Q: A lone tryptophan sits on a strand near the end of the target, bacterial D-aminoacyl-tRNA deacylase, at the site chosen for a 73-residue minibinder.

The target sequence is MRAVVQRVSAASVRVDGALIGEIGPGLLILICAMQGDTPAQAEAMASKIAKLRIFKDDSGKMNRSLLDTGGAALVVSQFTLAADLRGNRPGFSTAAAPELGKTLYEHLTQSLGKLGISTATGQFGADMAVSLTNDGPVTLWIDL

The binder starts as GEEERENALKVFKAIMSEMYGEVEVYPIRGDTEDLTEEEKEEIKELAEQFDDDEEVFVRPVDPDKPVTFRAKQ

Structure prediction before any mutation:
């Protein structure tokens, strides 16, 4: 399972101009399920993201997790995370099939909610306009 | 392996470039000598949270700008 995780002050998703999901301070999570992924990997990804100490404490050190801050998560599916750029043409055959991809996307979202994280989502299978204000410099690629 | 890591770095850079334009990306345990001392310390703190065989890349970037990009599934 592949994720791009960005610390944000705000993020939102629109489909055909309609607001689908929105968060204040927290994390924008781009996610793609890979072939052979299971619900256990979605749970492991949710736990990893929730517990990463990537928010500053009162002394300015990154000692706080998303759980510690009470920040929100916006979960957005992005199949381009599965890209294979080793050939002359991009390949995406390593991505999970759409049914498995949707199931694991939903399972990740539920796992974050079970951890007590306020969670918003995009719309799986839609063409989404995603807006964010990056709370840099924290932007991570994670592959579990 | 090495070939898979190189692909992952290319994909991450492509996604970041779609959002922010041309940017540099770094392996969490790679050479970071071009970064500020604050950025190096943050990457070091992040690296302590991952196993040595975990593929993690970072993008240290400039101040908050609103961006909009297209996502699909």
């Amino acid at each position: 399972m592949r994720a791009v995780v960005q610390r944000v002050s705000a993020a939102s998703v629109r489909v055909d101009g309609a607001l689908i999901g929105e968060i204040g301070p927290g994390l924008l999570i781009l996610i793609c399920a890979m072939q052979g992924d299971t619900p256990a990997q979605a749970e492991a990804m949710a736990s990893k993201i929730a517990k990463l100490r990537i928010f500053k404490d009162d002394s300015g050190k990154m000692n706080r997790s998303l759980l510690d801050t009470g920040g929100a998560a916006l979960v957005v599916s992005q199949f381009t995370l599965a890209a294979d750029l080793r050939g002359n043409r991009p390949g995406f055959s390593t991505a999970a099939a759409p049914e498995l991809g949707k199931t694991l996307y939903e399972h990740l979202t539920q796992s974050l909610g079970k951890l007590g994280i306020s969670t918003a989502t995009g719309q799986f299978g839609a063409d989404m306009a995603v807006s964010l204000t990056n709370d840099g410099p924290v932007t991570l690629w994670i592959d579990l | 392996g090495e070939e898979e890591r190189e692909n992952a770095l290319k994909v991450f850079k492509a996604i970041m470039s779609e959002m922010y334009g041309e940017v540099e990306v770094y392996p969490i345990r790679g050479d970071t000598e071009d970064l500020t001392e604050e950025e190096k310390e943050e990457i070091k703190e992040l690296a302590e949270q991952f196993d040595d065989d975990e593929e993690v890349f970072v993008r240290p970037v400039d101040p908050d700008k609103p961006v909009t990009f297209r996502a699909k599934q």

How does it sit against that tryptophan, W141?

A: Its first helix and second strand both touch W141, while its third strand pairs with target residues 128 to 132. All structures and outcomes here come from computation, with nothing measured in a laboratory. Each trial modifies the best design so far, and its replacements stay only if it comes out ahead.

Q: What do V11L, Q49M and F69L do?

A: The predicted effect is strongly negative. In the third strand, leucine loses the ring's packing against target L28, L30 and L132. Binder L11 gives up target L81, and methionine cannot make glutamine's hydrogen bond to the target's R53 backbone. Any of these could contribute.

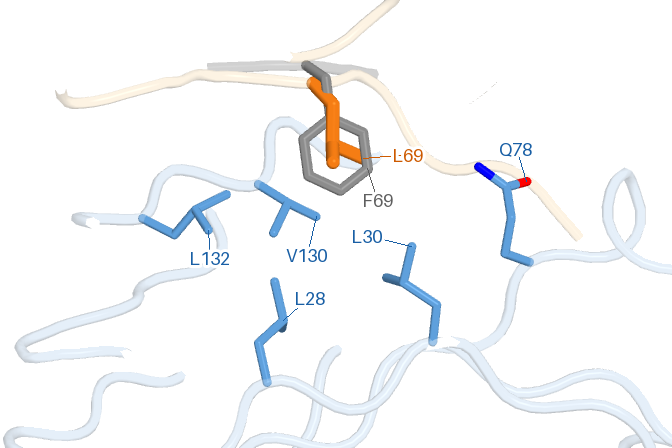
F69L near target L28, L30, V130 and L132, with the old side chain gray, the new one orange and target residues blue. These views use one predicted model apiece and draw its polar contacts as dashes; the text goes by what most predictions agree on, which may be fewer bonds.

Q: And A8V, E54Q, F57E and K72E?

A: They come out behind in the prediction. Binder position 54 loses its salt bridge to target K48, and position 57 its packing and backbone pairing with W141. Binder E72 also brings negative charge near target D127.

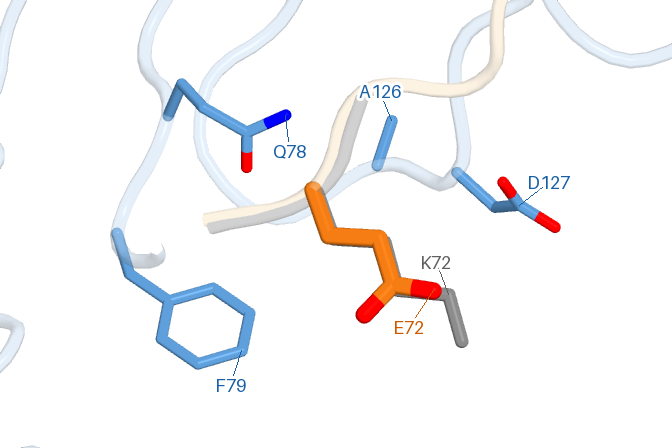
K72E beside target Q78, F79 and D127.

Q: How about A8S, I15M, F50V and F69M?

A: The predicted effect is negative. Binder M15 adds contact with target V4, but the smaller V50 loses target L52, and M69 loses L28 and L132. Removing the aromatic rings may outweigh the gain.

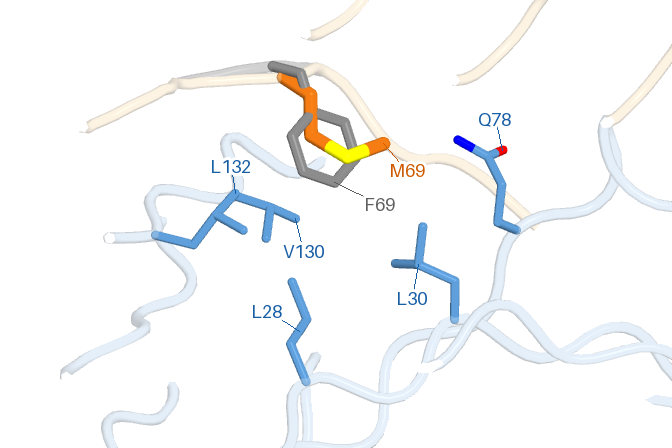
F69M among target L28, L30, V130 and L132.

Q: What comes of I15L, K65M and Q73R?

A: The prediction is essentially unchanged, so the starting design stays. Binder L15 trades target L81 for V4 and L30, and M65 gains backbone pairing with target N134. At the tail, R73 touches target G125 instead of S77, F79 and F124. Gains and losses may cancel.

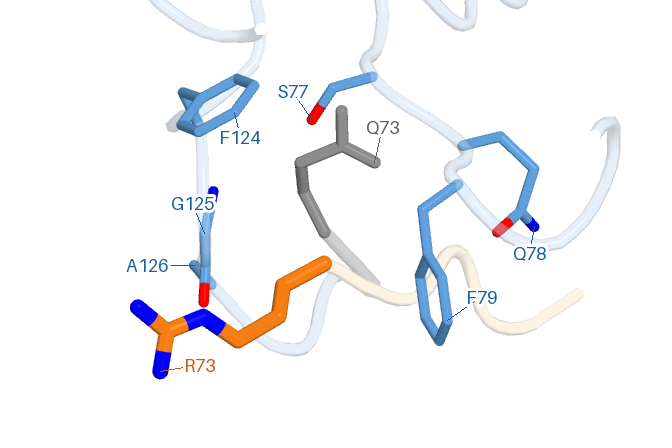
Q73R near target F79, F124 and G125.

Q: What does P66N do alone?

A: It comes out ahead in the prediction and is kept. Proline only grazed the target, whereas asparagine hydrogen-bonds to its T133. Binder K65 also pairs with the target's N134 backbone, perhaps because removing proline lets the third strand align further.

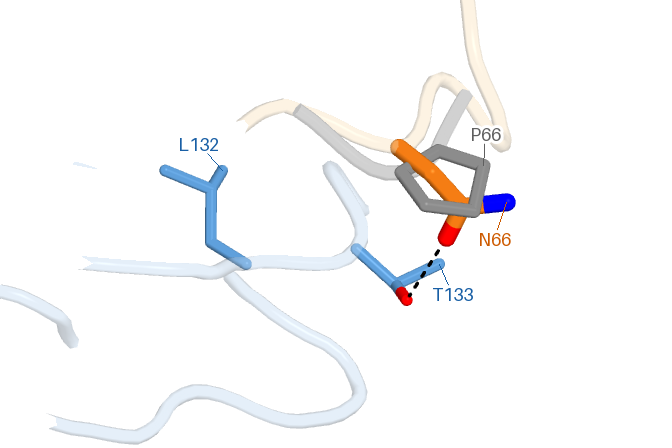
P66N beside target L132 and T133.

Q: What about A8Q, E55V and V56F?

A: The predicted effect is positive, and all three carry forward. In the first helix, alanine simply rested on target W141; glutamine hydrogen-bonds to W141 and D143 and touches R2. In the second strand, F56 packs against W141 and pairs with its backbone, while V55 makes little contact. This trial cannot divide the credit.

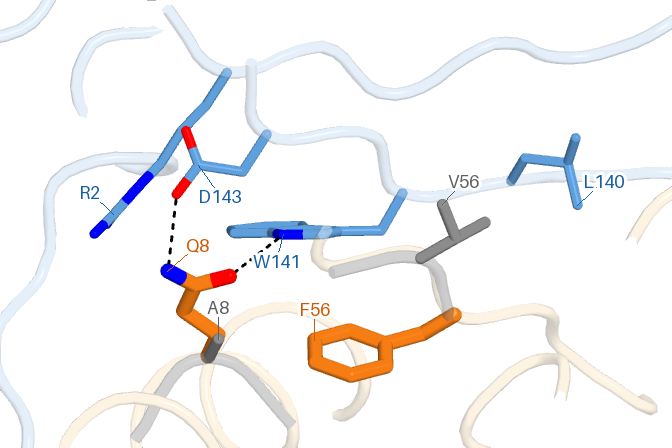
A8Q and V56F around target R2, W141 and D143.

Q: And Q8L, L46M and Q49R?

A: They come out far behind in the prediction. Binder L8 still touches target W141 but has no polar group for hydrogen bonding. In the second helix, M46 loses target I54 and L140, and R49 shifts from target K48, L52 and R53 to M62 and N63.

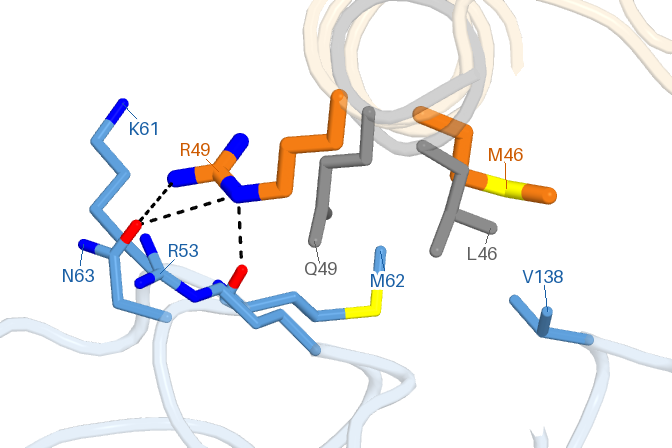
Q49R and L46M near target R53, M62, N63 and V138, with the old binder laid onto the new pose.

Q: What happens with Q8A by itself?

A: The predicted effect is large and negative. Alanine keeps contact with target W141 but loses the hydrogen bonds to W141 and D143, and binder E4 loses its salt bridge to target R2. This isolates the glutamine's value, which probably lies in reaching those polar groups.

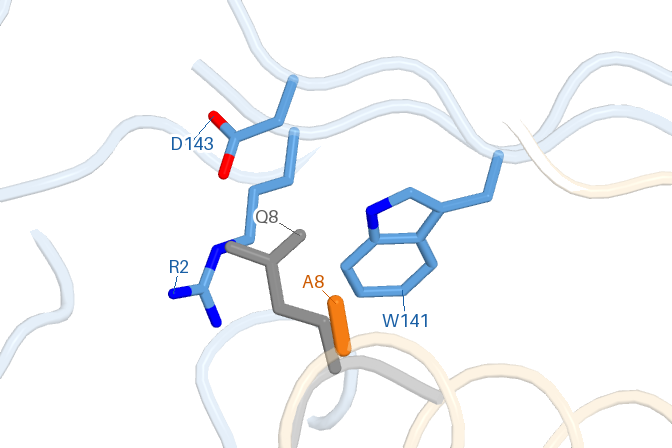
Q8A facing target R2, W141 and D143.

Q: How do K65R, F69L and A71G fare?

A: They fall far behind in the prediction. Binder R65 lets go of target T133 and N134. Positions 69 and 71 keep their backbone pairing but lose their packing, on the target's leucine patch and M128 respectively. Pairing alone seems insufficient for this strand.

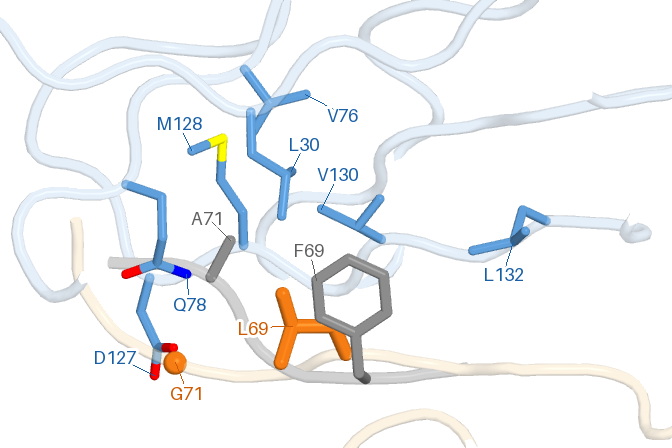
F69L and A71G near target L30, M128, V130 and L132.

Q: And Y20F, E42N, L46F and K72L?

A: The predicted effect is strongly negative. Without a hydroxyl, binder F20 cannot hydrogen-bond to target Q6. Binder N42 loses target K56 and M62, and F46 loses L140. Binder L72 keeps its backbone bonds, making it a less obvious cause.

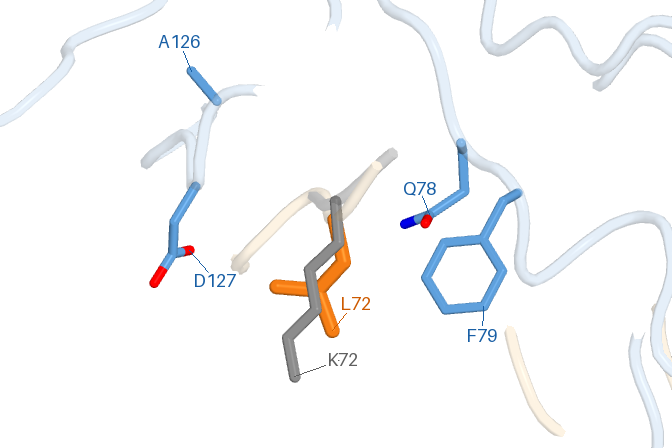
K72L beside target Q78, F79 and D127.

Q: What about Y20W, Q49I and F69I?

A: This set comes out far behind in the prediction. Binder W20 touches target Q6 without hydrogen-bonding, and I49 keeps only its packing on target R53. Binder I69 reaches V130 but none of the target's nearby leucines, suggesting that the patch needs a larger hydrophobic group.

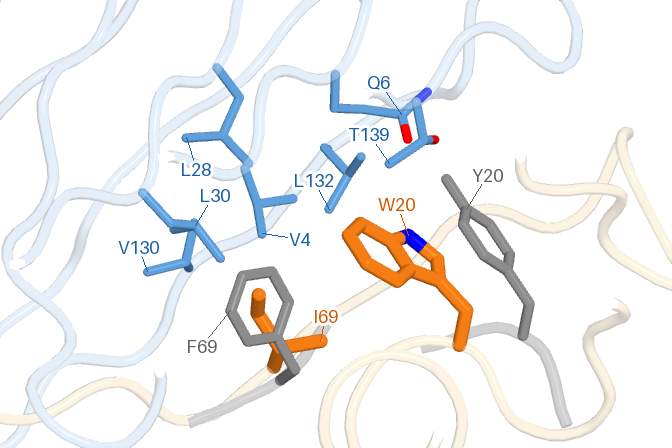
F69I and Y20W near target Q6, L28, L30, V130 and L132.

Q: What follows from Y20F, L46M, R70E and K72E?

A: A large negative effect is predicted. Reversing the charge at binder position 70 removes its salt bridge to target D127, and E72 loses backbone pairing with target F79. Binder F20 again loses the Q6 bond, while M46 keeps leucine's partners.

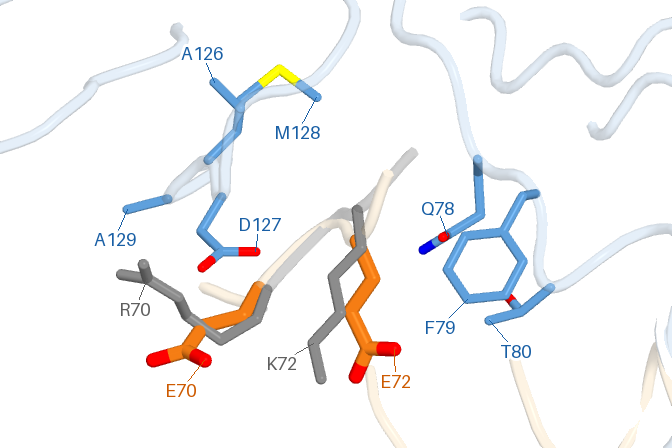
K72E and R70E around target Q78, F79 and D127.

Q: How about E3D, K10L, Q49L and A71V?

A: They come out behind in the prediction. The shorter binder D3 hardly reaches target R86, L10 stays peripheral, and L49 loses the hydrogen bond to the target's R53 backbone. Binder V71 adds contact with target Q78, but neighbouring K72 loses its pairing with F79.

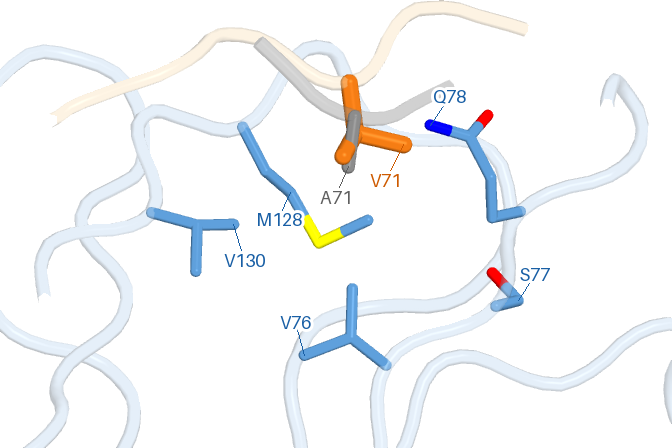
A71V near target Q78 and M128.

Q: And N7E, E45A and N66P?

A: The predicted effect is negative. In the first helix, N7 hydrogen-bonded to the backbone of target A83 and L85; glutamate loses this and puts like charge near D84. Binder A45 loses the bond to target M62, and restoring proline removes the bond to T133.

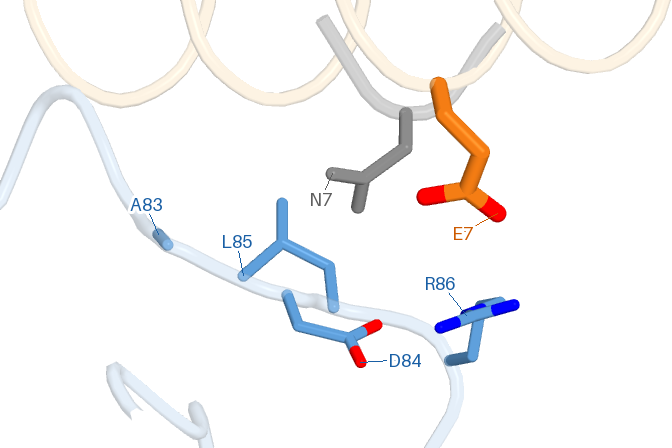
N7E beside target A83, D84, L85 and R86.

Q: What do K10Q, F12L, E41P and E54D do?

A: They land far behind in the prediction. Binder F12 spanned target V4, T139, L140 and W141, but leucine reaches only W141. Binder D54 loses backbone pairing with target D143. Positions 10 and 41 had little contact to lose, though proline may disturb the second helix.

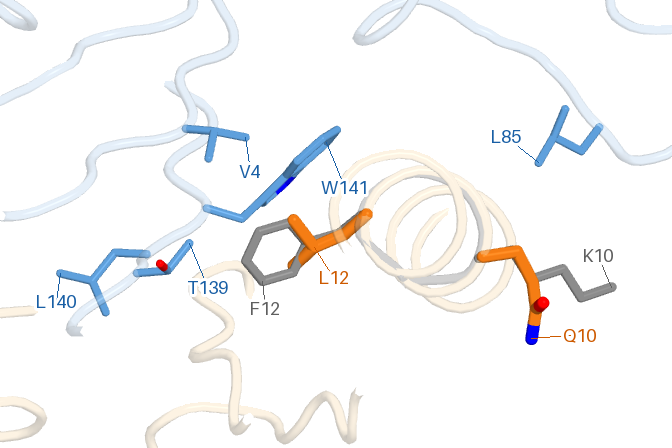
F12L and K10Q near target V4, L85, T139, L140 and W141.

Q: And Q8L, I15L and E42V?

A: The predicted effect is negative. Binder L8 again lacks glutamine's hydrogen bonds, consistent with the alanine result. Binder L15 adds target T80, while V42 exchanges target M62 and the K56 salt bridge for packing on I54 and V138.

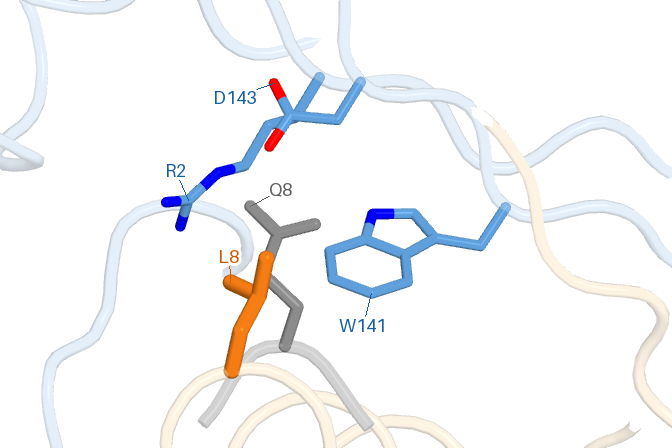
Q8L facing target R2, W141 and D143.

Q: What about E45K, V58L and D64K?

A: They come out ahead in the prediction and are kept. The contacts offer little explanation: binder L58 and K64 retain their predecessors' contacts with target T139 and N134, and K45 loses the bond to M62. Elsewhere, binder I15 gains target T80 and Y20 hydrogen-bonds to N134.

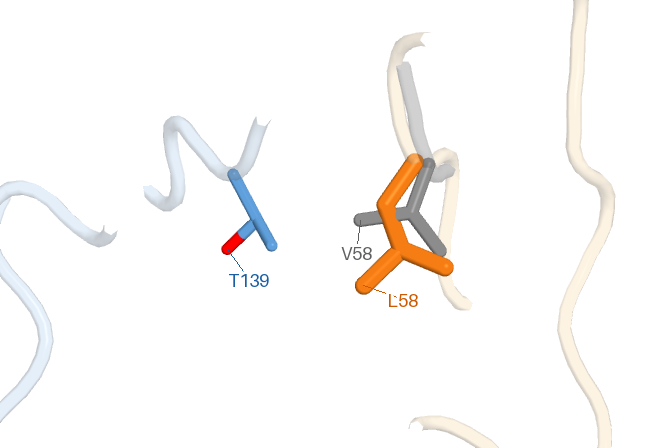
V58L against target T139.

Q: How do R5L, M19Q, E42V and E54P fare?

A: The predicted effect is positive, and they carry forward. Binder Q19 hydrogen-bonds to target Q6, which methionine only brushed, as Y20 releases it. In the loop, P54 keeps backbone pairing with target D143, adds packing and removes a negative charge beside it. Binder V42 still touches target M62, and position 5 stays off the interface. No replacement can be credited alone.

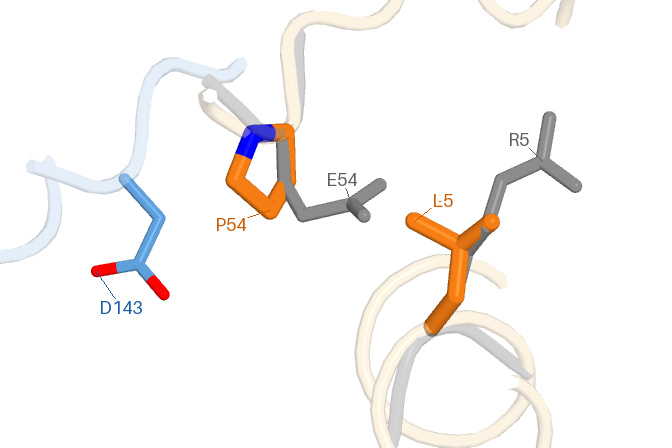
E54P and R5L, with target D143.

Q: Which design is best overall?

A: That one, which comes out far ahead of the start in the prediction. It carries R5L, A8Q, M19Q, E42V, E45K, E54P, E55V, V56F, V58L, D64K and P66N.

Its sequence is GEEELENQLKVFKAIMSEQYGEVEVYPIRGDTEDLTEEEKEVIKKLAEQFDDDPVFFLRPVDPKKNVTFRAKQ

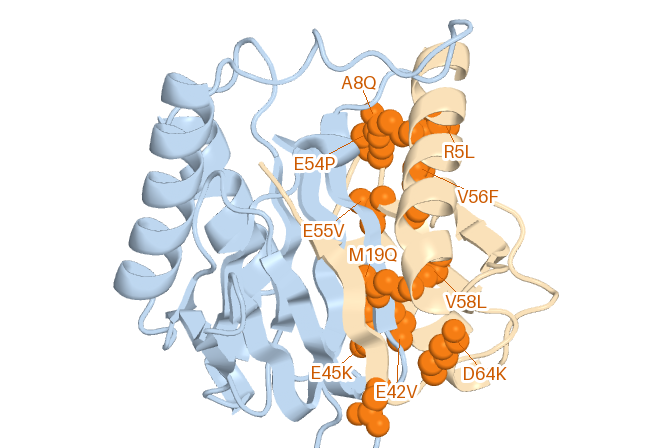
The whole final complex, with the target pale blue, the binder pale orange and side chains that differ from the start as orange spheres.

Q: What does this target want from a binder?

A: The predictions favor backbone pairing along the target's strands at 128 to 134 and 139 to 143, backed by well-fitted side chains. The clearest evidence is for binder Q8, bonding to target W141 and D143, and N66, bonding to T133, since each was tested alone.

Grouped replacements suggest keeping aromatic rings at binder 12 and 56 around target W141, at 50 against L52, and at 69 on L28, L30, V130 and L132. They also favor hydrogen-bonding side chains at binder 7, 19, 20 and 49, and arginine at 70 opposite target D127.

The predictions argue against alanine or leucine at binder 8 and proline at 66. Less directly, they disfavor shrinking those rings or placing acidic side chains beside the target's D84 and D127.